# Designing a nanobody against an Ignicoccus histidine kinase

Target, Ignicoccus histidine kinase (possibly a single domain): MSSVEKYFGRERLIISIDGDATLGEAAERMHENAIGALLVTAEGGKVVGLITERDIIAALALGADPSRAKVKYYMTPWSEVITITPDVTVEEALKMMLDNGVRHLVVVQGNRVLGILSMRDLCAALMSS

Starting nanobody binder, numbered sequentially: QVQLVESGGGLVQPRGSLRLSCAASGFTGPAKFMSWYRQAPGKEREMVSTILRLVPETNYSDSVKGRFTISRDNAKNTVYLHMNSLKPEDTAVYYCNAYFGAGNPWGQGTQVTVSS

Predicted structure:
């Protein structure tokens, strides 16, 4: 079975956004990079959470102003983010997404964040195996 | 499993007041925001009010603004809807909804009937 580590050894760019940025800015960055989730950072580049397109859609559906609403108020705080290690298999990662009702997992190794793994990434991996 | 339980509905006279409660249980973390919706017979479900967890920000539909107040008790993971100056057109099943990022479960609803 293929592990998820092959998606993070190729200088994969980690896309992030400041927690004080707006939801509109987060949506723009997701669109520009064709991704559905961003790491959220605070002062000094510290990772403080995860924001997804679903979070943005939920906020907008309930009347948030995307030009003013701040990412840090709608994100999943880091203590609540679901993480995995690179040795986890594609099938295990997909099961974790389904069991927890999430479409993204953050991949960590030690104290280092390697990136974000999407359900699309896992589906592509299963189809190429 | 997150479970939302509404309570406080009932029959009330026009211009009366009611207080609805929605308690969340079985969660692995707090809801990012909680909302009240309502559905009158033959109509689509509509948003009534929303409150965020991380900031004291509230939103109301125009039809209830000034009459209804949403509040929360984060320690109890409970949201309240205080309804004043009730009108017959407020008659509906009121539903609680919570957004957790991973999902947005609904409660089973509580009937509010304002006599005409």
């Amino acid at each position: 079975m293929s592990s998820v580590e092959k998606y993070f050894g190729r200088e994969r760019l980690i896309i992030s956004i400041d927690g004080d940025a707006t939801l509109g800015e987060a949506a723009e960055r997701m669109h520009e990079n064709a991704i559905g989730a961003l790491l959220v950072t605070a002062e000094g580049g510290k990772v403080v959470g995860l924001i997804t397109e679903r979070d943005i859609i939920a906020a907008l559906a309930l009347g948030a102003d995307p030009s003013r609403a701040k990412v840090k108020y709608y994100m999943t705080p880091w203590s609540e983010v679901i993480t995995i290690t690179p040795d986890v298999t594609v099938e295990e990662a997909l099961k974790m997404m389904l069991d927890n009702g999430v479409r993204h997992l953050v991949v960590v190794q030690g104290n280092r964040v390697l990136g974000i793994l999407s359900m699309r990434d896992l589906c592509a991996a299963l189809m190429s195996s | 499993q997150v479970q939302l339980v509404e309570s406080g509905g009932g029959l009330v006279q026009p211009r009366g007041s009611l207080r609805l409660s929605c308690a969340a249980s079985g969660f692995t973390g707090p809801a990012k925001f909680m909302s009240w919706y309502r559905q009158a017979p033959g109509k689509e479900r509509e948003m009534v009010s929303t409150i965020l967890r991380l900031v004291p920000e509230t939103n109301y539909s125009d039809s209830v603004k000034g009459r209804f107040t949403i509040s929360r008790d984060n320690a109890k993971n409970t949201v309240y809807l205080h309804m004043n100056s009730l009108k017959p057109e407020d008659t509906a099943v009121y539903y609680c909804n919570a957004y957790f990022g991973a999902g947005n479960p609904w409660g089973q609803g509580t009937q509010v009937t304002v006599s005409s």

All structures and binding outcomes here are computed predictions, not measurements.

## Step 1: K32R and N104D

Q: Binder Lys32, in CDR1, forms a salt bridge with target Asp55 and hydrogen bonds to Thr76 and the Tyr74 backbone. Binder Asn104, in CDR3, makes no steady contact. With K32R and N104D, would the binder hold on more firmly?

A: No, less firmly, the prediction says, and no reliable pose emerges. Arginine keeps the charge but may fit lysine's polar site poorly, though N104D could also be responsible.

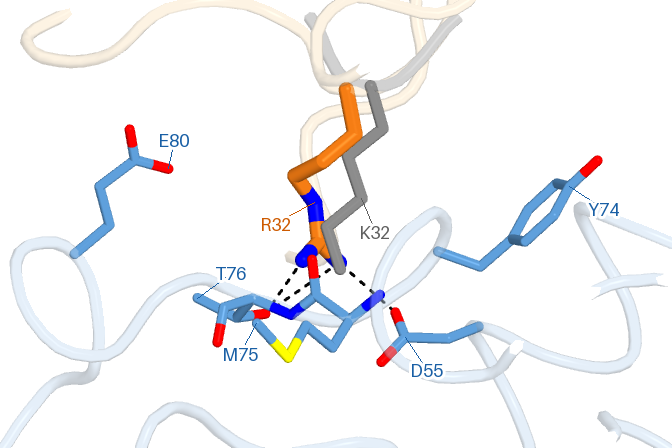
K32R beside target Asp55, Tyr74 and Thr76, with the old side chain gray, the new one orange and target residues blue. Each close-up shows one of several predicted models, with close polar atoms joined by dashes; the text counts only contacts that most of the models share.

## Step 2: L54A

Q: Binder Leu54, in CDR2, rests against target Tyr73. Does L54A weaken or strengthen the association?

A: Neither, as modelled, so the starting sequence remains the working design. Alanine still reaches Tyr73, suggesting that leucine's bulk is dispensable. Elsewhere, binder Tyr37 meets target Leu62.

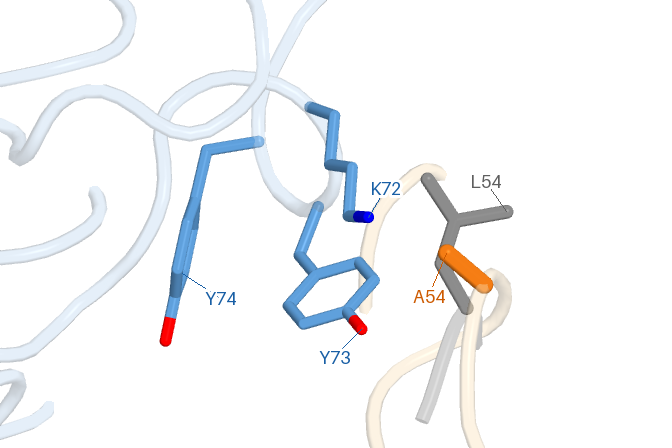
L54A beside target Tyr73.

## Step 3: L52R

Q: Binder Leu52, in CDR2, lies against target Tyr74. Briefly, what does L52R do to binding?

A: It impairs predicted binding and leaves the binder's placement uncertain. A long, charged side chain probably suits this nonpolar contact poorly.

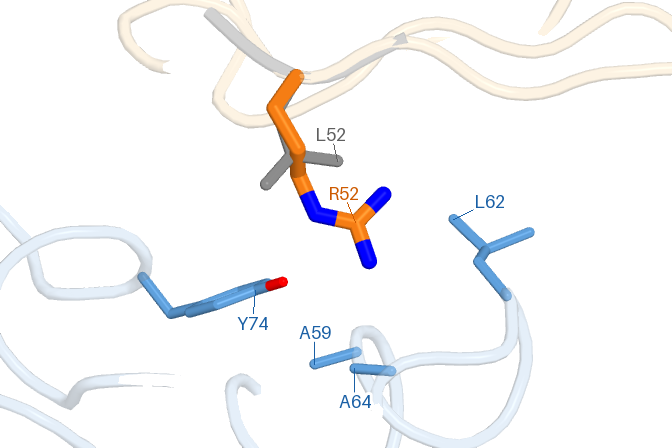
L52R, overlaid on the earlier pose, near target Leu62 and Tyr74.

## Step 4: L52F and L54E

Q: Binder Leu52 and Leu54 touch target Tyr74 and Tyr73, respectively. Do L52F and L54E tighten or loosen the modelled complex?

A: Neither, and they are not kept. Both contacts persist. Phenylalanine plausibly preserves the hydrophobic packing, while position 54 appears to tolerate a negative charge.

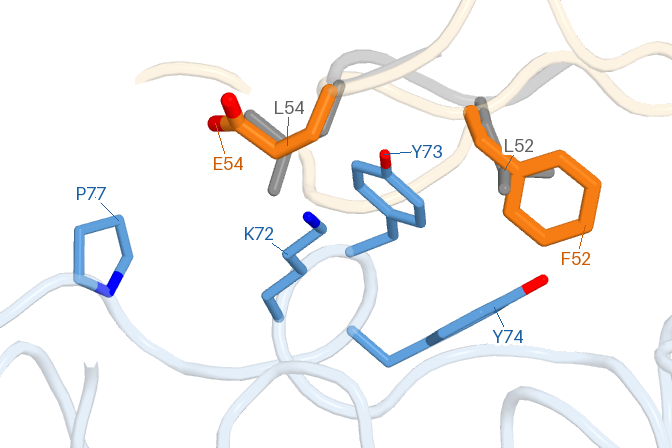
L52F and L54E beside target Tyr73 and Tyr74.

## Step 5: F33I and Y99I

Q: Binder Phe33, in CDR1, covers target Ala58, Ala59, Leu62 and Tyr74. Binder Tyr99, in CDR3, lies along target Arg54, Asp55 and Ala58, hydrogen bonding to Asp55. Do F33I and Y99I make the binder less effective?

A: Yes, far less effective in the prediction, with no dependable pose. Isoleucine offers neither a flat ring nor a hydroxyl, so packing and hydrogen bonding probably both suffer.

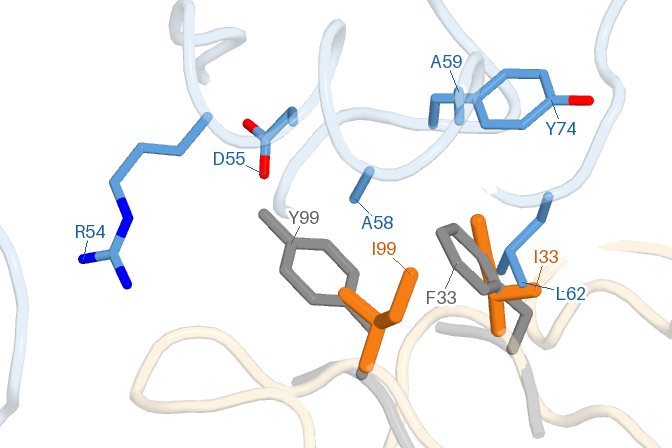
F33I and Y99I near target Asp55, Ala58 and Leu62.

## Step 6: L52Y and R53T

Q: Binder Leu52 touches target Tyr74, and neighbouring binder Arg53 forms a salt bridge with target Glu80. Would L52Y and R53T give a firmer hold?

A: No, a weaker hold is predicted, and the pose is unresolved. Threonine cannot supply the salt bridge, a plausible cause, although tyrosine's hydroxyl might also be unwelcome.

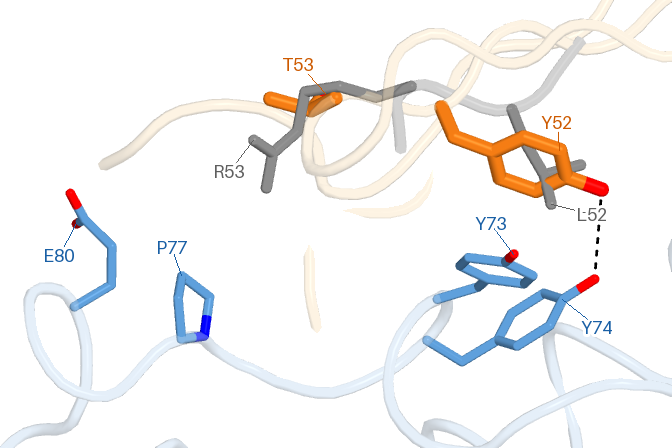
L52Y and R53T near target Tyr74 and Glu80.

## Step 7: P30L and N104V

Q: Binder Pro30, in CDR1, leans on target Glu80, while binder Asn104 has no regular partner. Do P30L and N104V weaken or strengthen the association?

A: They weaken the computed association, leaving no trustworthy contacts. Proline may help shape its loop, but both variants that replace Asn104 also fare worse.

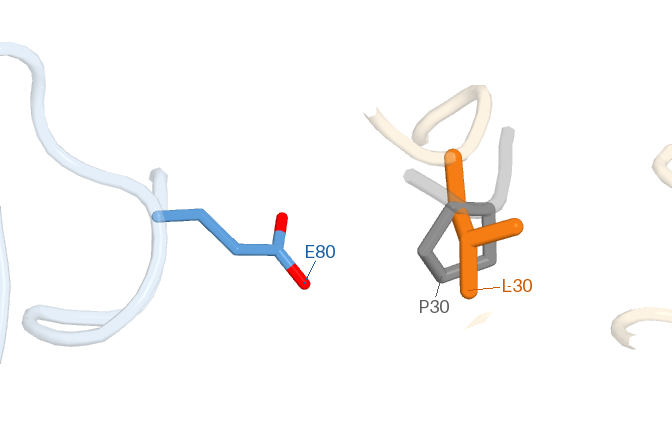
P30L beside target Glu80.

## Step 8: V55S and A102S

Q: Binder Val55, in CDR2, touches target Tyr73, and binder Ala102, in CDR3, touches target Gly101. In brief, how do V55S and A102S affect binding?

A: They improve predicted binding and enter the working design. Both contacts remain, the Ser102 backbone hydrogen bonds to target Arg54, and binder Tyr37 meets target Leu62. Small polar residues may suit these sites, though neither substitution can be credited alone.

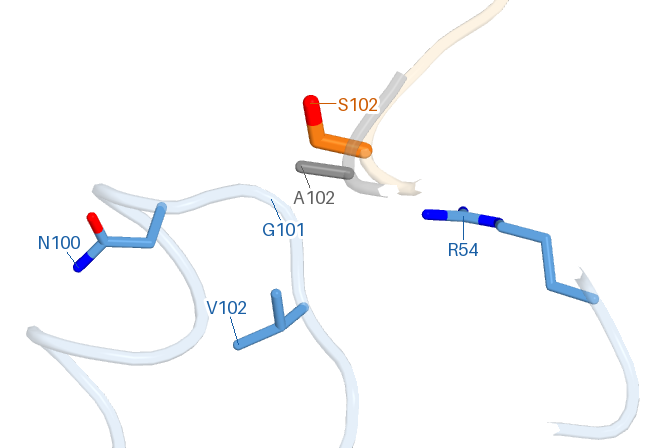
A102S near target Arg54 and Gly101.

## Step 9: L54R and S55I

Q: Binder Leu54 now touches target Tyr73 and Pro77, and binder Ser55 shares Tyr73. Do L54R and S55I tighten or loosen the modelled complex?

A: They loosen it. The arginine keeps Pro77 and hydrogen bonds to the target Lys72 backbone but leaves Tyr73, which the isoleucine still touches. That lost packing, or added bulk at 55, may outweigh the new bond.

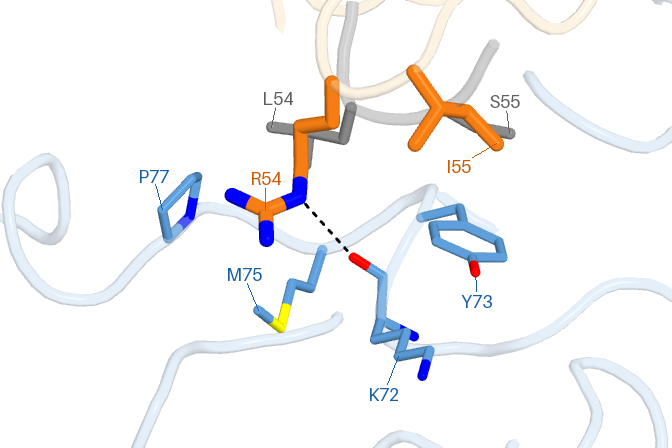
L54R and S55I near target Lys72, Tyr73 and Pro77.

## Step 10: F33L and S102A

Q: Binder Phe33 spans target Ala58, Ala59, Leu62 and Tyr74, while binder Ser102 meets target Arg54 and Gly101. Do F33L and S102A make the binder less effective?

A: Yes, predicted binding declines. Leucine misses both target alanines, and position 102 loses its backbone bond to Arg54. Either loss could explain the decline.

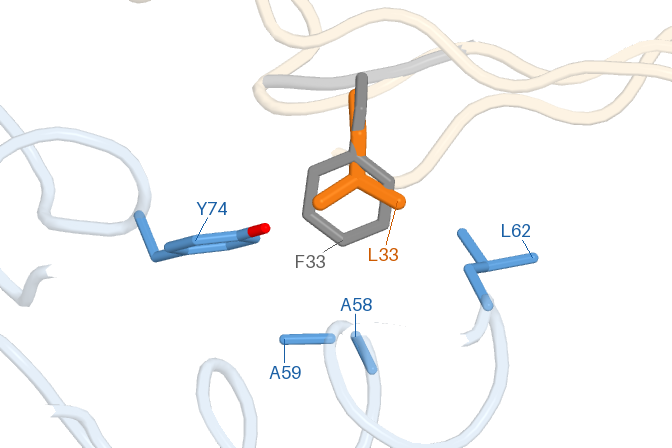
F33L near target Ala58, Ala59, Leu62 and Tyr74.

## Step 11: L54W

Q: Binder Leu54 sits against target Tyr73 and Pro77. With L54W, would the binder grip more firmly?

A: No, less firmly in the model. Tryptophan keeps Pro77 but trades Tyr73 for target Glu80. Binder Lys32 and Tyr99 also lose packing against target Thr76 and Arg54, respectively, suggesting that the large ring shifts the wider interface.

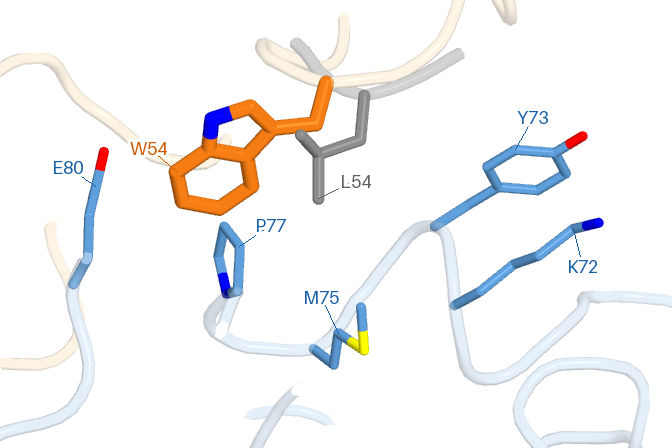
L54W near target Tyr73, Pro77 and Glu80.

## Step 12: K32M and Y99K

Q: Binder Lys32 and Tyr99 both engage target Asp55, through a salt bridge and hydrogen bonds. Do K32M and Y99K weaken or strengthen the association?

A: They greatly weaken the predicted association, and no credible pose remains. Methionine removes the charge at 32, and lysine at 99 apparently cannot make up for it or for the missing ring.

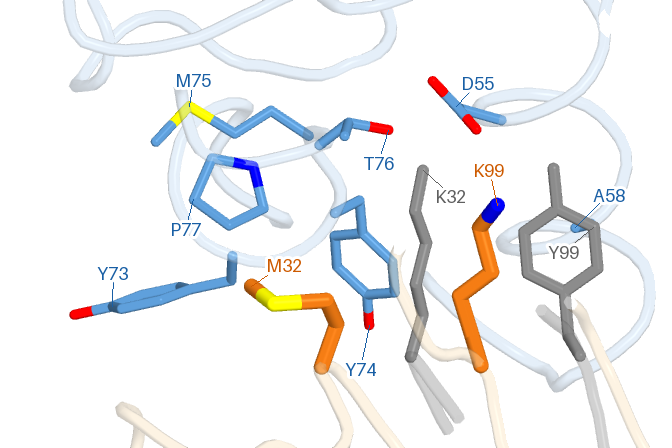
K32M and Y99K near target Asp55, Ala58 and Thr76.

## Step 13: S55W

Q: Binder Ser55 touches target Tyr73. Briefly, what does S55W do to binding?

A: It impairs computed binding. Tryptophan still meets Tyr73 but finds no new partner, and binder Tyr37 loses target Leu62. This position seems to prefer a small residue.

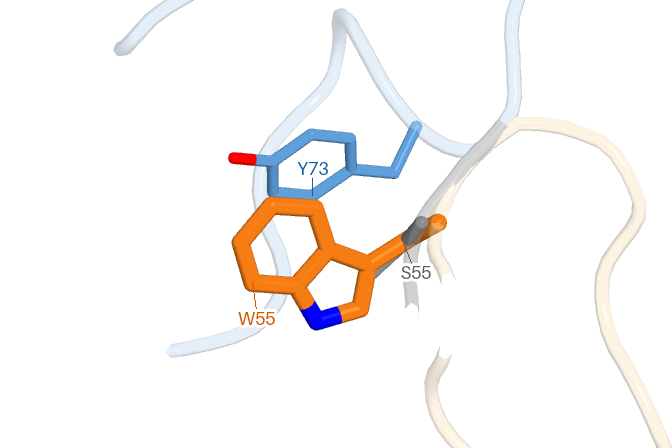
S55W beside target Tyr73.

## Step 14: Y99L

Q: Binder Tyr99 lies over target Arg54, Asp55 and Ala58, bonding to Asp55's side chain and backbone. Does Y99L tighten or loosen the modelled complex?

A: It loosens it sharply, and the binder cannot be reliably placed. This substitution isolates position 99: hydrophobicity alone seems insufficient without tyrosine's ring, hydroxyl or both.

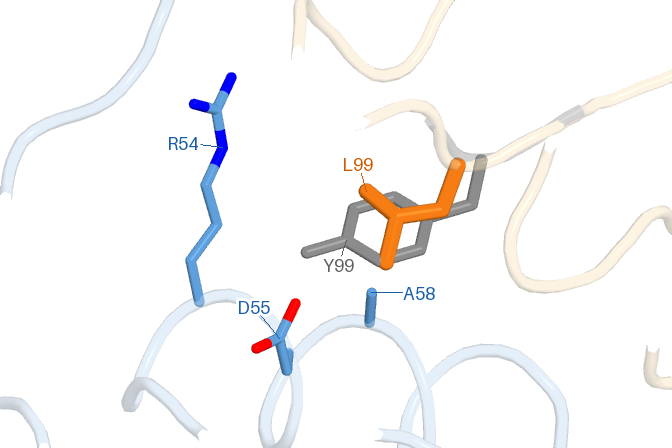
Y99L near target Arg54, Asp55 and Ala58.

## Step 15: L54A and E57W

Q: Binder Leu54 touches target Tyr73 and Pro77, whereas binder Glu57, also in CDR2, lacks a consistent contact. Do L54A and E57W make the binder less effective?

A: No, it is predicted to be more effective, and both join the working design. Trp57 covers target Gly63 and Ala64, while Ala54 keeps only Tyr73. Binder Lys32 regains its bond to the target Tyr74 backbone, though binder Tyr37 leaves target Leu62. Since L54A alone is neutral in step 2, the likelier contributor is tryptophan, whose broad ring can lie close to these small loop residues.

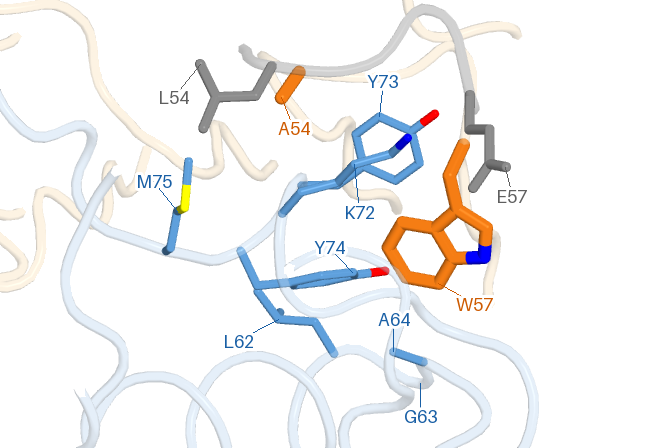
L54A and E57W near target Gly63, Ala64 and Tyr73.

## Step 16: G29Y

Q: Binder Gly29, in CDR1, makes no lasting target contact. Would G29Y give a firmer hold?

A: Yes, the predicted hold is firmer, and the working design takes it up. Tyrosine hydrogen bonds to the target Ser79 backbone and rests against Glu80, probably extending the interface where glycine cannot reach.

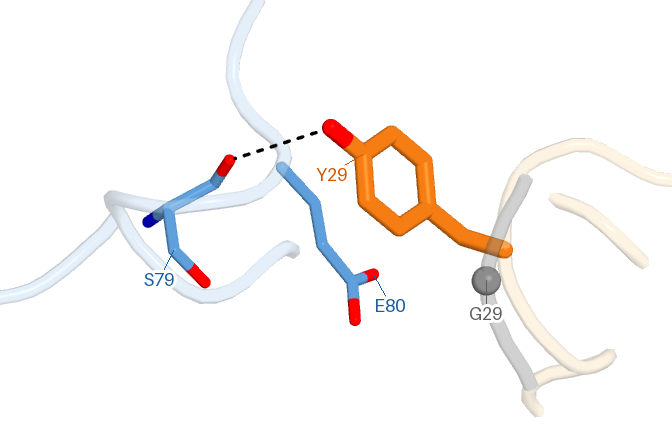
G29Y beside target Ser79 and Glu80.

## Step 17: A54N and Y99G

Q: Binder Ala54 touches target Tyr73, and binder Tyr99 now bonds to the target Arg54 backbone as well as Asp55. Do A54N and Y99G weaken or strengthen the association?

A: They severely weaken it in the model, leaving the pose undetermined. Removing the tyrosine side chain is the likely cause, given step 14, although A54N may contribute.

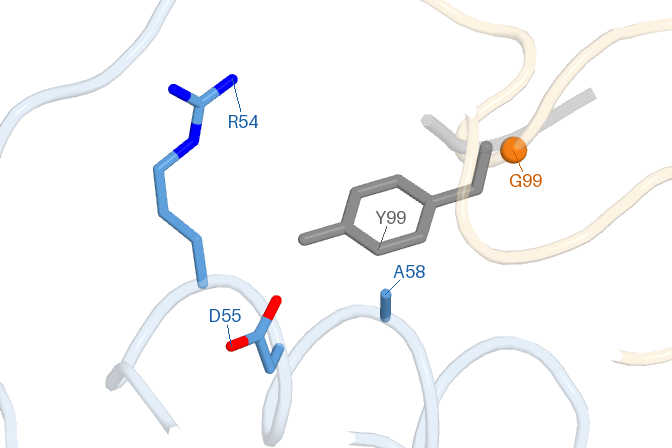
Y99G near target Arg54, Asp55 and Ala58.

## What the predictions favor

The best design, from step 16, carries G29Y, L54A, V55S, E57W and A102S. Its predicted binding is far better than the starting design's, with moderate confidence in the modelled interface.

Final sequence: QVQLVESGGGLVQPRGSLRLSCAASGFTYPAKFMSWYRQAPGKEREMVSTILRASPWTNYSDSVKGRFTISRDNAKNTVYLHMNSLKPEDTAVYYCNAYFGSGNPWGQGTQVTVSS

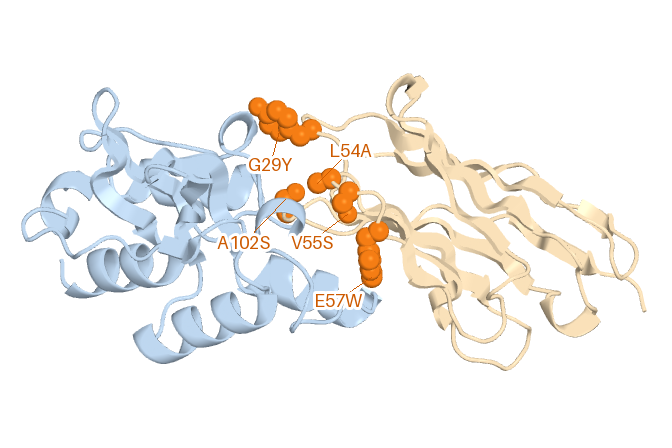
The final complex, with the target pale blue, the binder pale orange and side chains that differ from the start as orange spheres.

The predictions favor a binder built around Tyr99, whose ring and hydroxyl engage the target helix at Arg54, Asp55 and Ala58. They also favor keeping binder Lys32 and Arg53 as positive partners for target Asp55 and Glu80, and binder Phe33 over the nonpolar patch around target Leu62, although these three are changed only in paired substitutions.

Around this core, they favor a hydrophobic residue at binder position 52, small residues at 54 and 55 beside target Tyr73, and possibly serine at 102. Large aromatics appear useful where they reach unused surface: binder Tyr29 at target Ser79 and Glu80, and binder Trp57 at target Gly63 and Ala64. The changes to avoid in the binder are arginine at 52, tryptophan at 54 or 55 and, above all, replacing Tyr99.